# Side-chain changes in a minibinder against a ketosteroid isomerase-related protein

The binder covered a surface of a ketosteroid isomerase-related protein from Bacteroidota where strands, a helix and a proline-containing loop lie together, presenting leucines and aromatic rings alongside small polar groups. All structures and binding effects described here were predicted by computation, and none was measured.

Target sequence: MAYTNMEQRENIIKAYVEAYNNKDVKGMLQDMAEEIVFENVSGGAVTLSIKGKAELRAQAEQVLPVFTQRKQTIGAFSHTGDQTTIAIDYHAVLAIDLPNGLKKGDTLALAGQSVFTFSPEGKITQLTDIS

Starting binder, 80 residues: MTEKEKKIKEFLLRVIPLSEKARKEGKEIKKKSKSPEEKREKFEKLLRKNLSGLFPLFSQIFSDEDIDEFVDVLMKIIKE

The predicted pose of the binder on its target:
């Protein structure tokens, strides 16, 4: 069965989210270009920018011990040009105490968006997390 | 330093990356900033960068008031 370009993108994104939820950093990177650009945008400003698979792998591994559990759930897909945006619900359990009153074992329920940019070959060239 | 500020200090020392790059960036801010307001702004940006790298959707975990408190403590740490 042949996939449409959008269907192929959705399958790639679902595989990324599944890998994320299983703390599988290798799986998160499998469909990314070597020159991947990862950005966090908060309040309209870029707060973090990482270029390259090696740096992104290192950053993704540093996050793993912060939470005992984490789960992204995809709410909707929106395709425009070479980009696909997903709405995300995020649930996580803290592994550490935070000085703002949140405690180890507390659950977090967060919401955001991720924008995936694809090359013509179907690789992720940019991932932007927006909150 | 208050008990809350001691907890903030302990947290910041654990979660700000211990990489040479992060330490070098902090030293450059101390050297190059021309006013206390500019120094504070640059350290806030450094802190937001490091928090966003460790906490997905960090702005929903830490309020602006939390960030201001963390920057206050960070400025005290850097001064020493």
């Amino acid at each position: 069965m042949a996939y449409t370009n959008m269907e192929q993108r959705e399958n790639i994104i679902k595989a990324y989210v599944e890998a994320y939820n299983n703390k599988d950093v290798k799986g998160m990177l499998q469909d990314m270009a070597e020159e991947i650009v990862f950005e966090n945008v908060s309040g309209g400003a870029v707060t973090l920018s990482i270029k390259g698979k090696a740096e992104l792998r290192a950053q993704a591994e540093q996050v793993l011990p912060v939470f005992t559990q984490r789960k992204q759930t995809i709410g909707a897909f929106s395709h425009t040009g070479d980009q696909t945006t997903i709405a995300i619900d995020y649930h996580a359990v803290l592994a550490i105490d935070l000085p703002n009153g949140l405690k180890k074992g507390d659950t977090l329920a967060l919401a955001g968006q991720s924008v995936f940019t694809f090359s013509p070959e179907g690789k992720i060239t940019q991932l932007t997390d927006i909150s | 330093m208050t008990e809350k500020e001691k907890k903030i200090k302990e947290f910041l020392l654990r979660v700000i990356p211990l990489s040479e790059k992060a330490r070098k960036e902090g030293k450059e801010i101390k050297k190059k900033s021309k006013s206390p307001e500019e120094k504070r702004e640059k350290f806030e940006k450094l802190l937001r960068k490091n928090l966003s790298g460790l906490f997905p959707l960090f702005s929903q975990i830490f309020s602006d008031e939390d960030i201001d408190e963390f920057v206050d403590v960070l400025m005290k740490i850097i001064k020493e």

The binder's third helix met target N40, T47, L48, Q59 and Q62. The following loop, binder positions 55 to 62, spread across target residues including S42, F67, Y90, L110 and S131. The first and fourth helices rested against the target loop at L98, P99 and N100. Each round modified the best design so far, called the incumbent.

## Round 1

The binder was changed from F to L at position 11 and from L to K at position 57. F11, in the first helix, had touched target L98 and P99, while loop residue L57 lay against target Y90, L110, A111 and S131.

Predicted binding was about the same, and the starting design stayed. L11 retained only target P99, whereas K57 kept all four neighbours, perhaps because lysine's hydrocarbon stem can stand in for leucine.

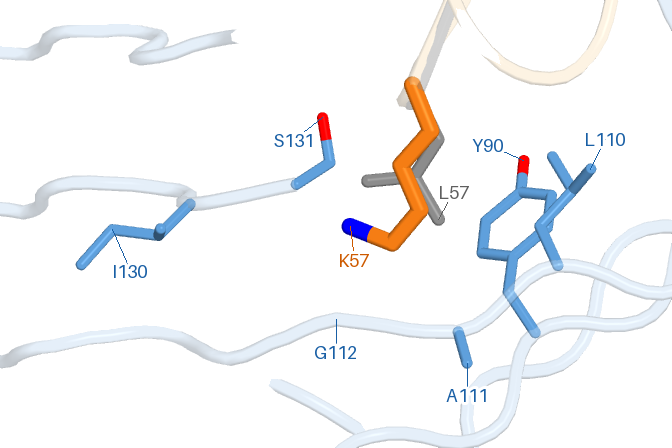
L to K at position 57 near target Y90, L110 and S131, with the old side chain gray, the new one orange and target residues blue. The close-ups each come from a single predicted structure, whose polar contacts are dashed; some don't hold up in repeat predictions, and the text doesn't count them.

## Round 2

K to T at position 49 was paired with F to Y at position 62. The third-helix lysine had contacted target L48, and the loop phenylalanine target L98 and N100.

The pair ranked far lower. T49 scarcely reached the target, Y62 kept only N100, and hydrogen bonds to target T47 and Q59 disappeared. Either change could have loosened the interface.

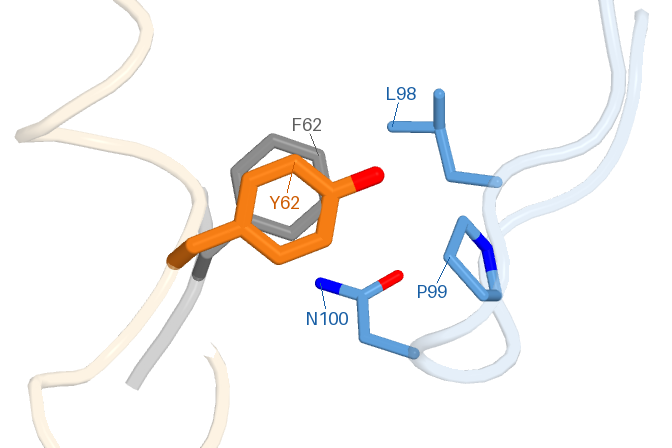
F to Y at position 62, with target L98, P99 and N100.

## Round 3

K to E at position 7 reversed the charge of a first-helix residue that only grazed target P99.

The change was predicted to be harmless but was not retained. E7 was equally marginal to the interface, suggesting that charge matters little there.

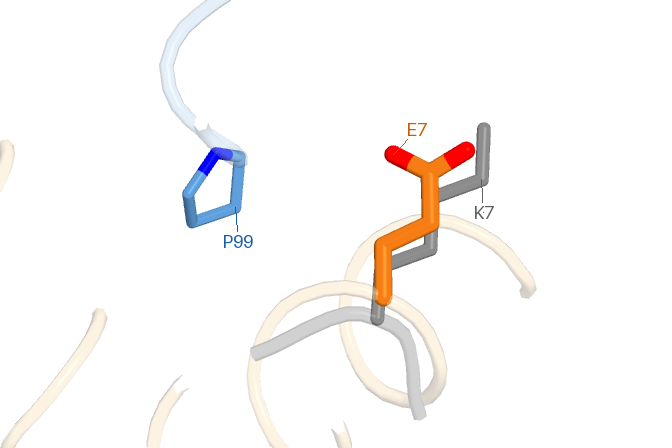
K to E at position 7, beside target P99.

## Round 4

F to Y at position 62 was tried alone, adding a hydroxyl to the ring that lay against target L98 and N100.

Predicted binding was weaker. Y62 hardly met either residue, the binder shifted, and its S52 lost hydrogen bonds to target N40 and T47. The site appeared to accommodate the extra polar group poorly.

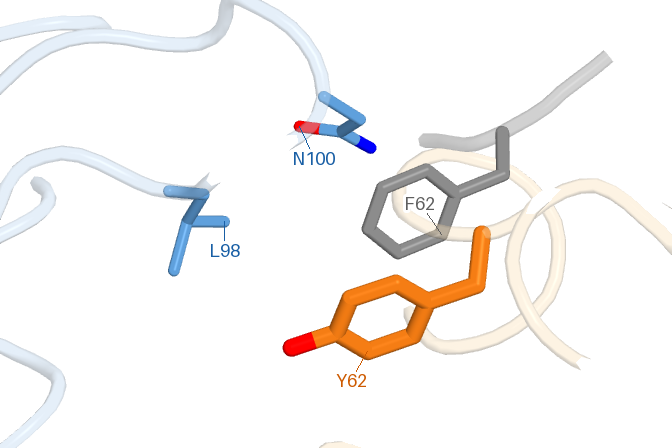
F to Y at position 62, with target L98 and N100.

## Round 5

The third helix received N to E at position 50 and G to L at position 53. N50 had no lasting target contact, and the backbone of G53 hydrogen-bonded to target Q59.

This design came out ahead in the prediction and became the incumbent. L53 preserved the backbone bond and added packing against target L48, while binder L54 reached target V66, although a few other contacts lapsed. E50 remained unengaged. Leucine plausibly buried more surface and steadied the helix, but the two changes were not separated.

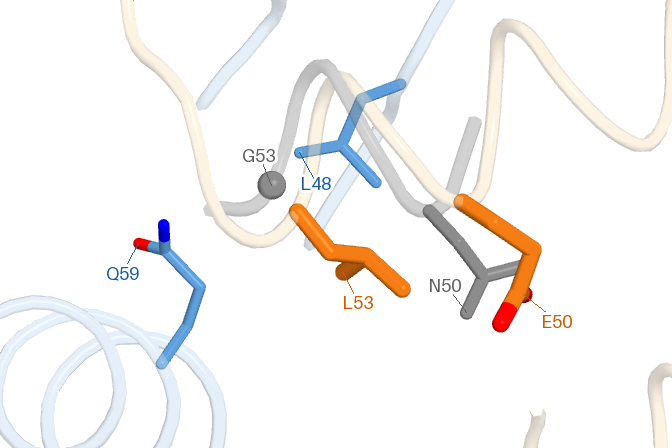
G to L at position 53 and N to E at position 50, with target L48 and Q59.

## Round 6

S to N at position 52 accompanied F to S at position 62. In the third helix, S52 had hydrogen-bonded to target T47 and touched L48; F62 had contacted target L98 and N100.

Predicted binding was much weaker. The binder moved, N52 bonded to the backbone of target T47, and S62 only brushed target N100. Removing the ring may have cost important packing, though the asparagine could also have contributed.

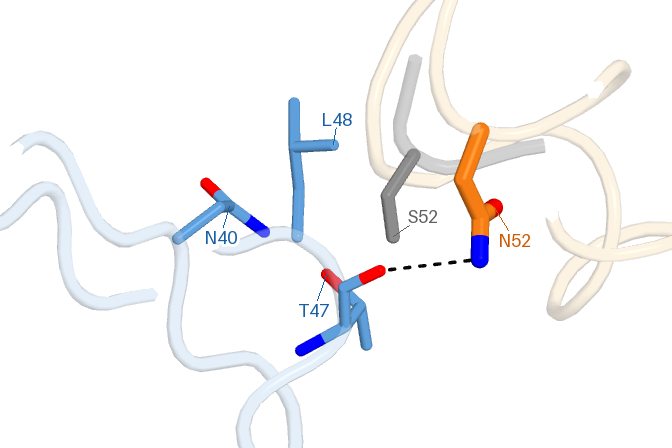
S to N at position 52, with target N40, T47 and L48.

## Round 7

The binder loop took F to M at position 58 and Q to F at position 60. F58 had rested on target S42 and T47, while Q60 touched target L110 and hydrogen-bonded to the A111 backbone.

The variant fell far behind in the prediction. M58 found no stable partner. F60 lay along target L108, A109 and L110, but its ring could not replace glutamine's hydrogen bond. The added packing apparently did not offset the combined losses.

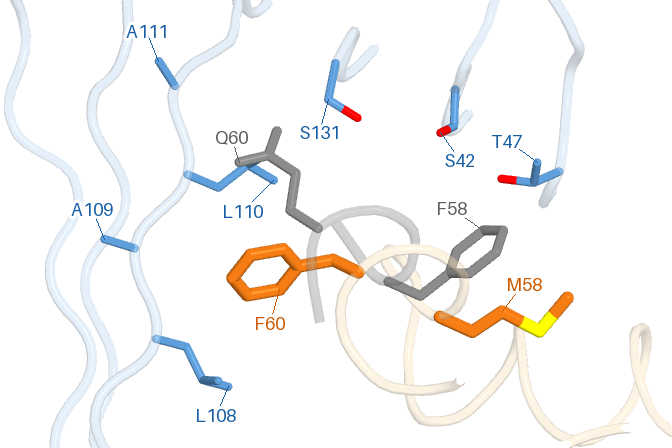
Q to F at position 60 and F to M at position 58, with target S42, T47 and L108 to A111.

## Round 8

L to D at position 54 replaced a third-helix side chain that contacted target Q62 and V66.

This was predicted to be very harmful. D54 made no persistent contact, the binder shifted, and hydrogen bonds to target T47 and Q59 were lost. A short, charged side chain probably suited the nonpolar surface of target V66 poorly.

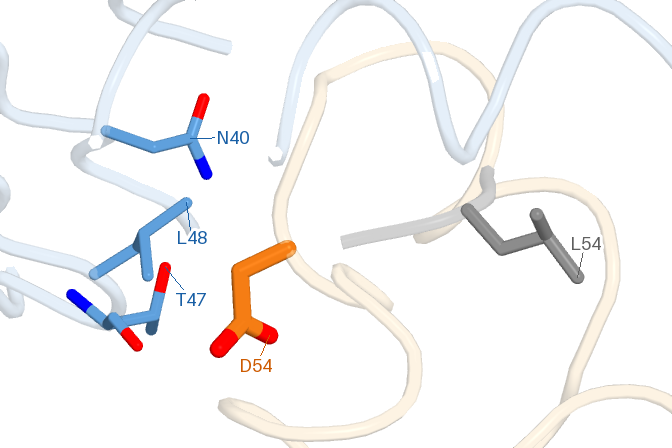
L to D at position 54, with the old binder overlaid on the new pose and target N40, T47 and L48 drawn.

## Round 9

L to G at position 57 removed the loop side chain then touching target Y90, L110 and S131.

The design ranked lower. G57 only skimmed target L110 and S131, and a new salt bridge from binder K21 to target E55 evidently did not compensate. Glycine likely left a gap and made the loop more flexible.

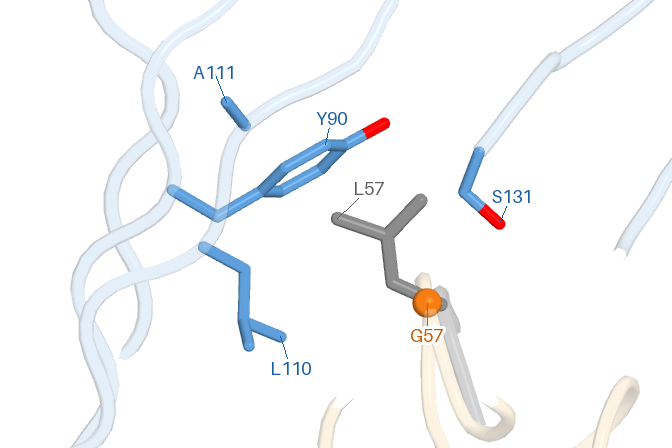
L to G at position 57, with target Y90, L110, A111 and S131.

## Round 10

The first helix received K to Y at position 4 and F to V at position 11. K4 had been at the fringe of target P99, with F11 packed against that proline.

Predicted binding weakened. Y4 made no steady contact, while V11 met target D97, L98 and P99. Elsewhere, binder I8 left target P99 and binder L54 left target V66. That rearrangement may have been unfavorable, but neither change was isolated.

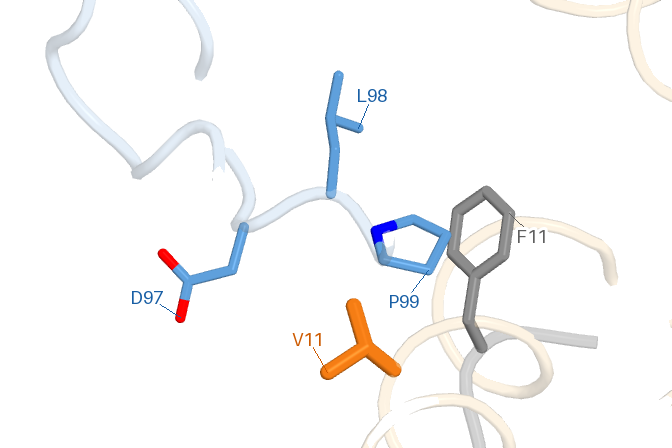
F to V at position 11, with target D97, L98 and P99.

## Round 11

S to D at position 59 altered a loop residue that hydrogen-bonded to target S42.

The change was predicted to be helpful and joined those of round 5 in the incumbent. D59 bonded to both target S42 and S131. With two accepting oxygens and a longer reach than serine, aspartate seemed well suited to bridging them.

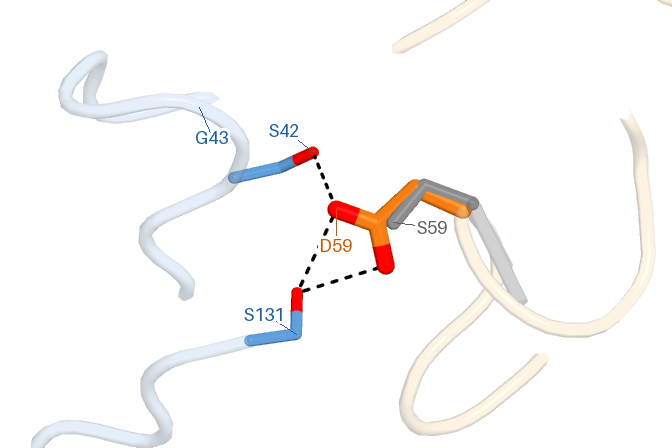
S to D at position 59, with target S42, G43 and S131.

## Round 12

S to F at position 52 put a large ring where serine had touched target N40 and L48 and hydrogen-bonded to T47.

The result ranked far below the incumbent. F52 contacted target F38 and L48 without the hydrogen bond. Binder L54 lost target Q62 and V66, and binder P56 lost target F67, suggesting that the bulk unseated neighbouring residues.

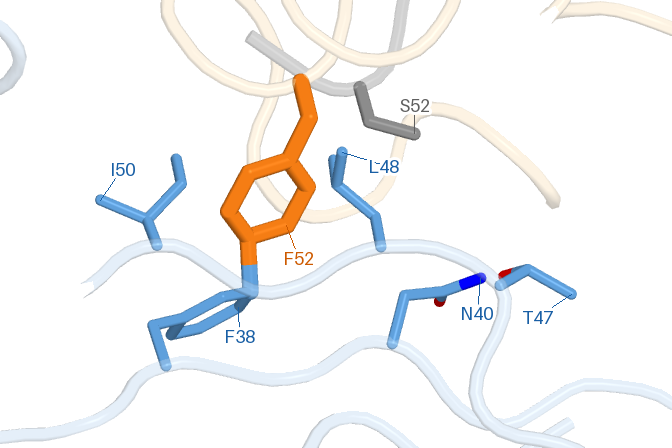
S to F at position 52, with target F38, N40, T47 and L48.

## Round 13

L to A at position 54 shortened the side chain lying against target Q62 and V66.

It came out behind in the prediction. A54 made only glancing contact with target V63 and V66. Since alanine is comfortable in helices, lost nonpolar packing was the likelier cause, consistent with round 8.

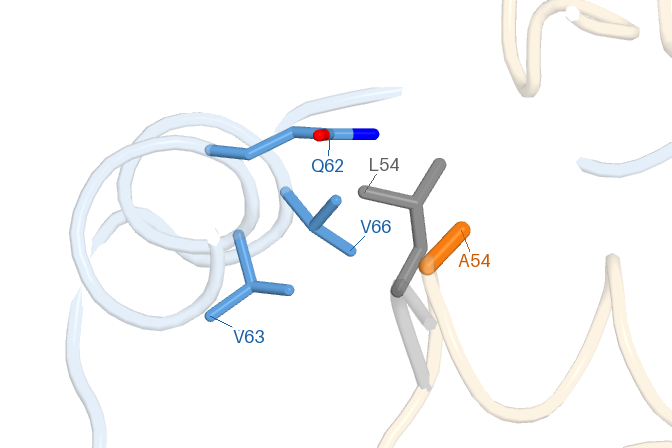
L to A at position 54, with target Q62, V63 and V66.

## Round 14

F to V at position 11 was combined with R to T at position 48. F11 had contacted target L98 and P99, and R48, in the third helix, had lightly touched target S42 and T47.

Together they were predicted to be strongly harmful. V11 kept only target P99, while T48 settled against target T47. These contacts did not explain so large a drop, since position 11 had also lost L98 in round 1 without a net penalty.

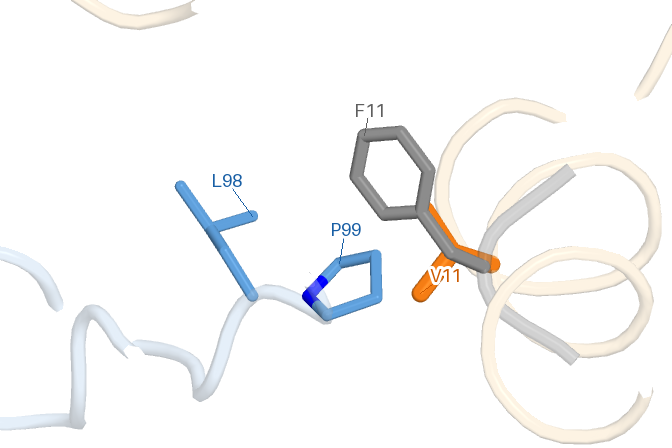
F to V at position 11, with target L98 and P99.

## Round 15

L to G at position 57 was repeated in the incumbent carrying D59, where the leucine met target Y90, L110, A111 and S131.

This time predicted binding was far weaker. G57 retained only faint contacts, binder P56 lost target F67, and D59 lost its bond to target S131. The leucine may therefore both fill space and position the loop for that bond.

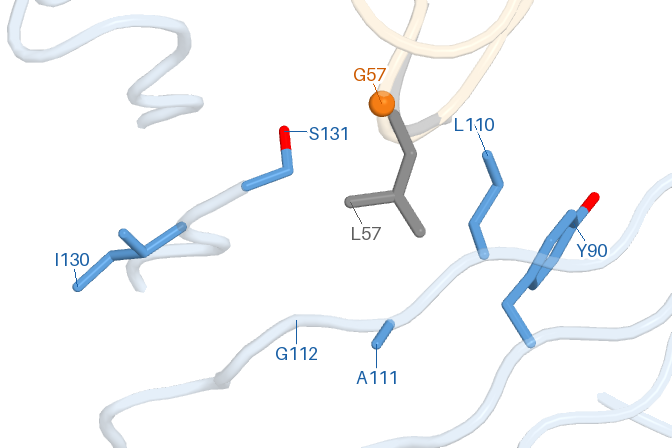
L to G at position 57, among target Y90, L110, A111 and S131.

## Round 16

L to K at position 18 placed a charge at a binder loop position with no regular target contact.

The variant ranked lower. K18 also stayed off the target, although binder K7 now approached the like-charged target K103. Repulsion or a disturbed binder fold might have been responsible, but contacts at position 18 offered no explanation.

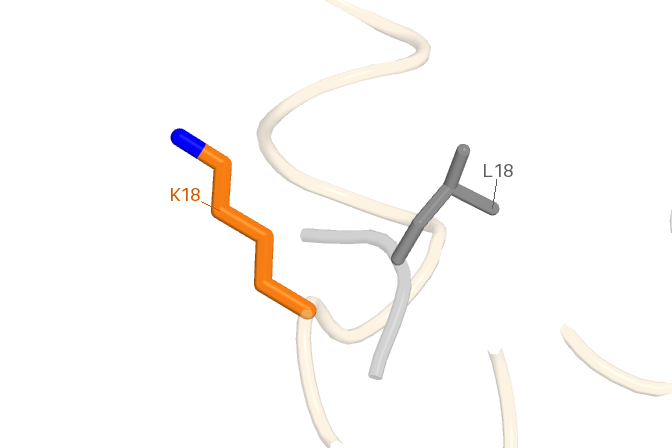
L to K at position 18, with the old binder overlaid on the new pose and no target residue near enough to draw.

## Round 17

L to A at position 54 came with F to Y at position 70. L54 had touched target Q62 and V66, and F70, in the fourth helix, target P99.

The prediction placed the pair behind the incumbent. Y70 stayed on target P99, while A54 barely reached target V63, V66 and F67. The alanine alone had done similarly in round 13, so it could account for the decline.

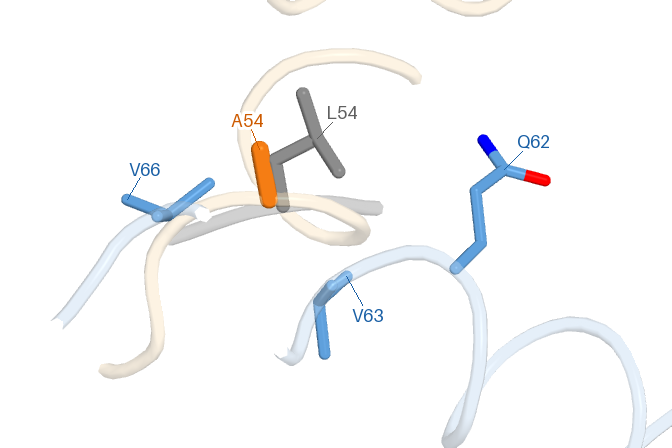
L to A at position 54, beside target Q62, V63 and V66.

## Round 18

R to Y at position 14 was paired with F to Y at position 70. R14, in the first helix, had no consistent target partner, whereas F70 lay on target P99.

Predicted binding was weaker. Y14 reached target I96, and Y70 added a hydrogen bond to the backbone of target N100. However, binder F62 and D66 stopped packing against N100, possibly outweighing those gains.

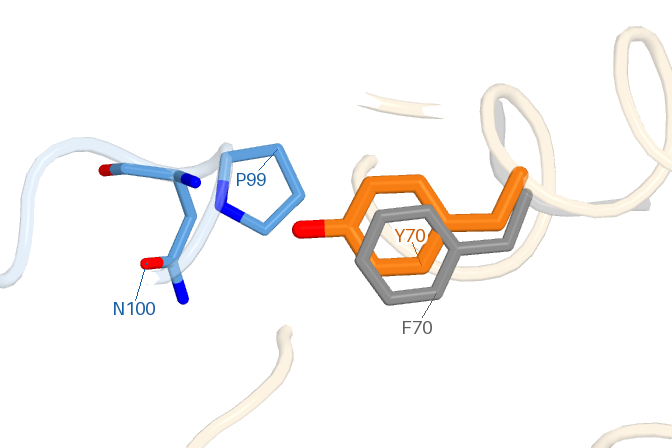
F to Y at position 70, with target P99 and N100.

## Round 19

R to Y at position 14 was made alone, again replacing an arginine without steady target contact.

It was predicted to be harmful, and the incumbent stood. Y14 made no lasting contact either, leaving the result unexplained by the interface. The decline in round 18 therefore need not have come from Y70.

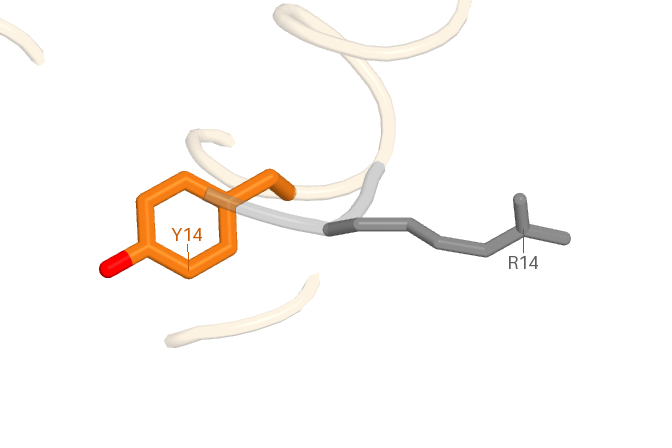
R to Y at position 14, with no target residue close enough to show.

## The final design

The best design was that of round 11, carrying N to E at position 50, G to L at position 53 and S to D at position 59. Its predicted binding was much stronger than that of the starting binder, and its interface was modelled with confidence.

Final sequence: MTEKEKKIKEFLLRVIPLSEKARKEGKEIKKKSKSPEEKREKFEKLLRKELSLLFPLFDQIFSDEDIDEFVDVLMKIIKE

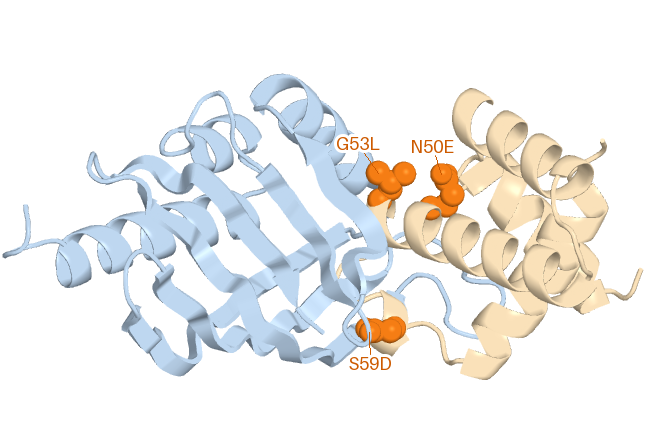
The final complex, with the target pale blue, the binder pale orange and side chains that differ from the start as orange spheres.

## What the target favors in a binder

The predictions favor an interface centred on binder positions 52 to 62. They prefer leucine at 54 against target Q62 and V66, and phenylalanine at 62 against target L98 and N100. Position 57 appears to need a substantial side chain against target Y90 and L110; leucine served, and lysine was tolerated in a paired change. Leucine at 53, against target L48, was favored together with glutamate at 50.

Among polar residues, the predictions favor aspartate at 59 to bridge target S42 and S131, and a small serine at 52 to bond to target T47. Binder F58 and Q60 are best kept, though they were tested only together. Binder I8, F11 and F70 supply nonpolar cover for target P99.

The predictions argue against a bulky ring at 52, alanine or aspartate at 54, glycine at 57 and tyrosine at 62. Valine at 11 is suspect, although never tried alone. Tyrosine at 14 and lysine at 18 also ranked lower, so positions without target contacts cannot be assumed free to change.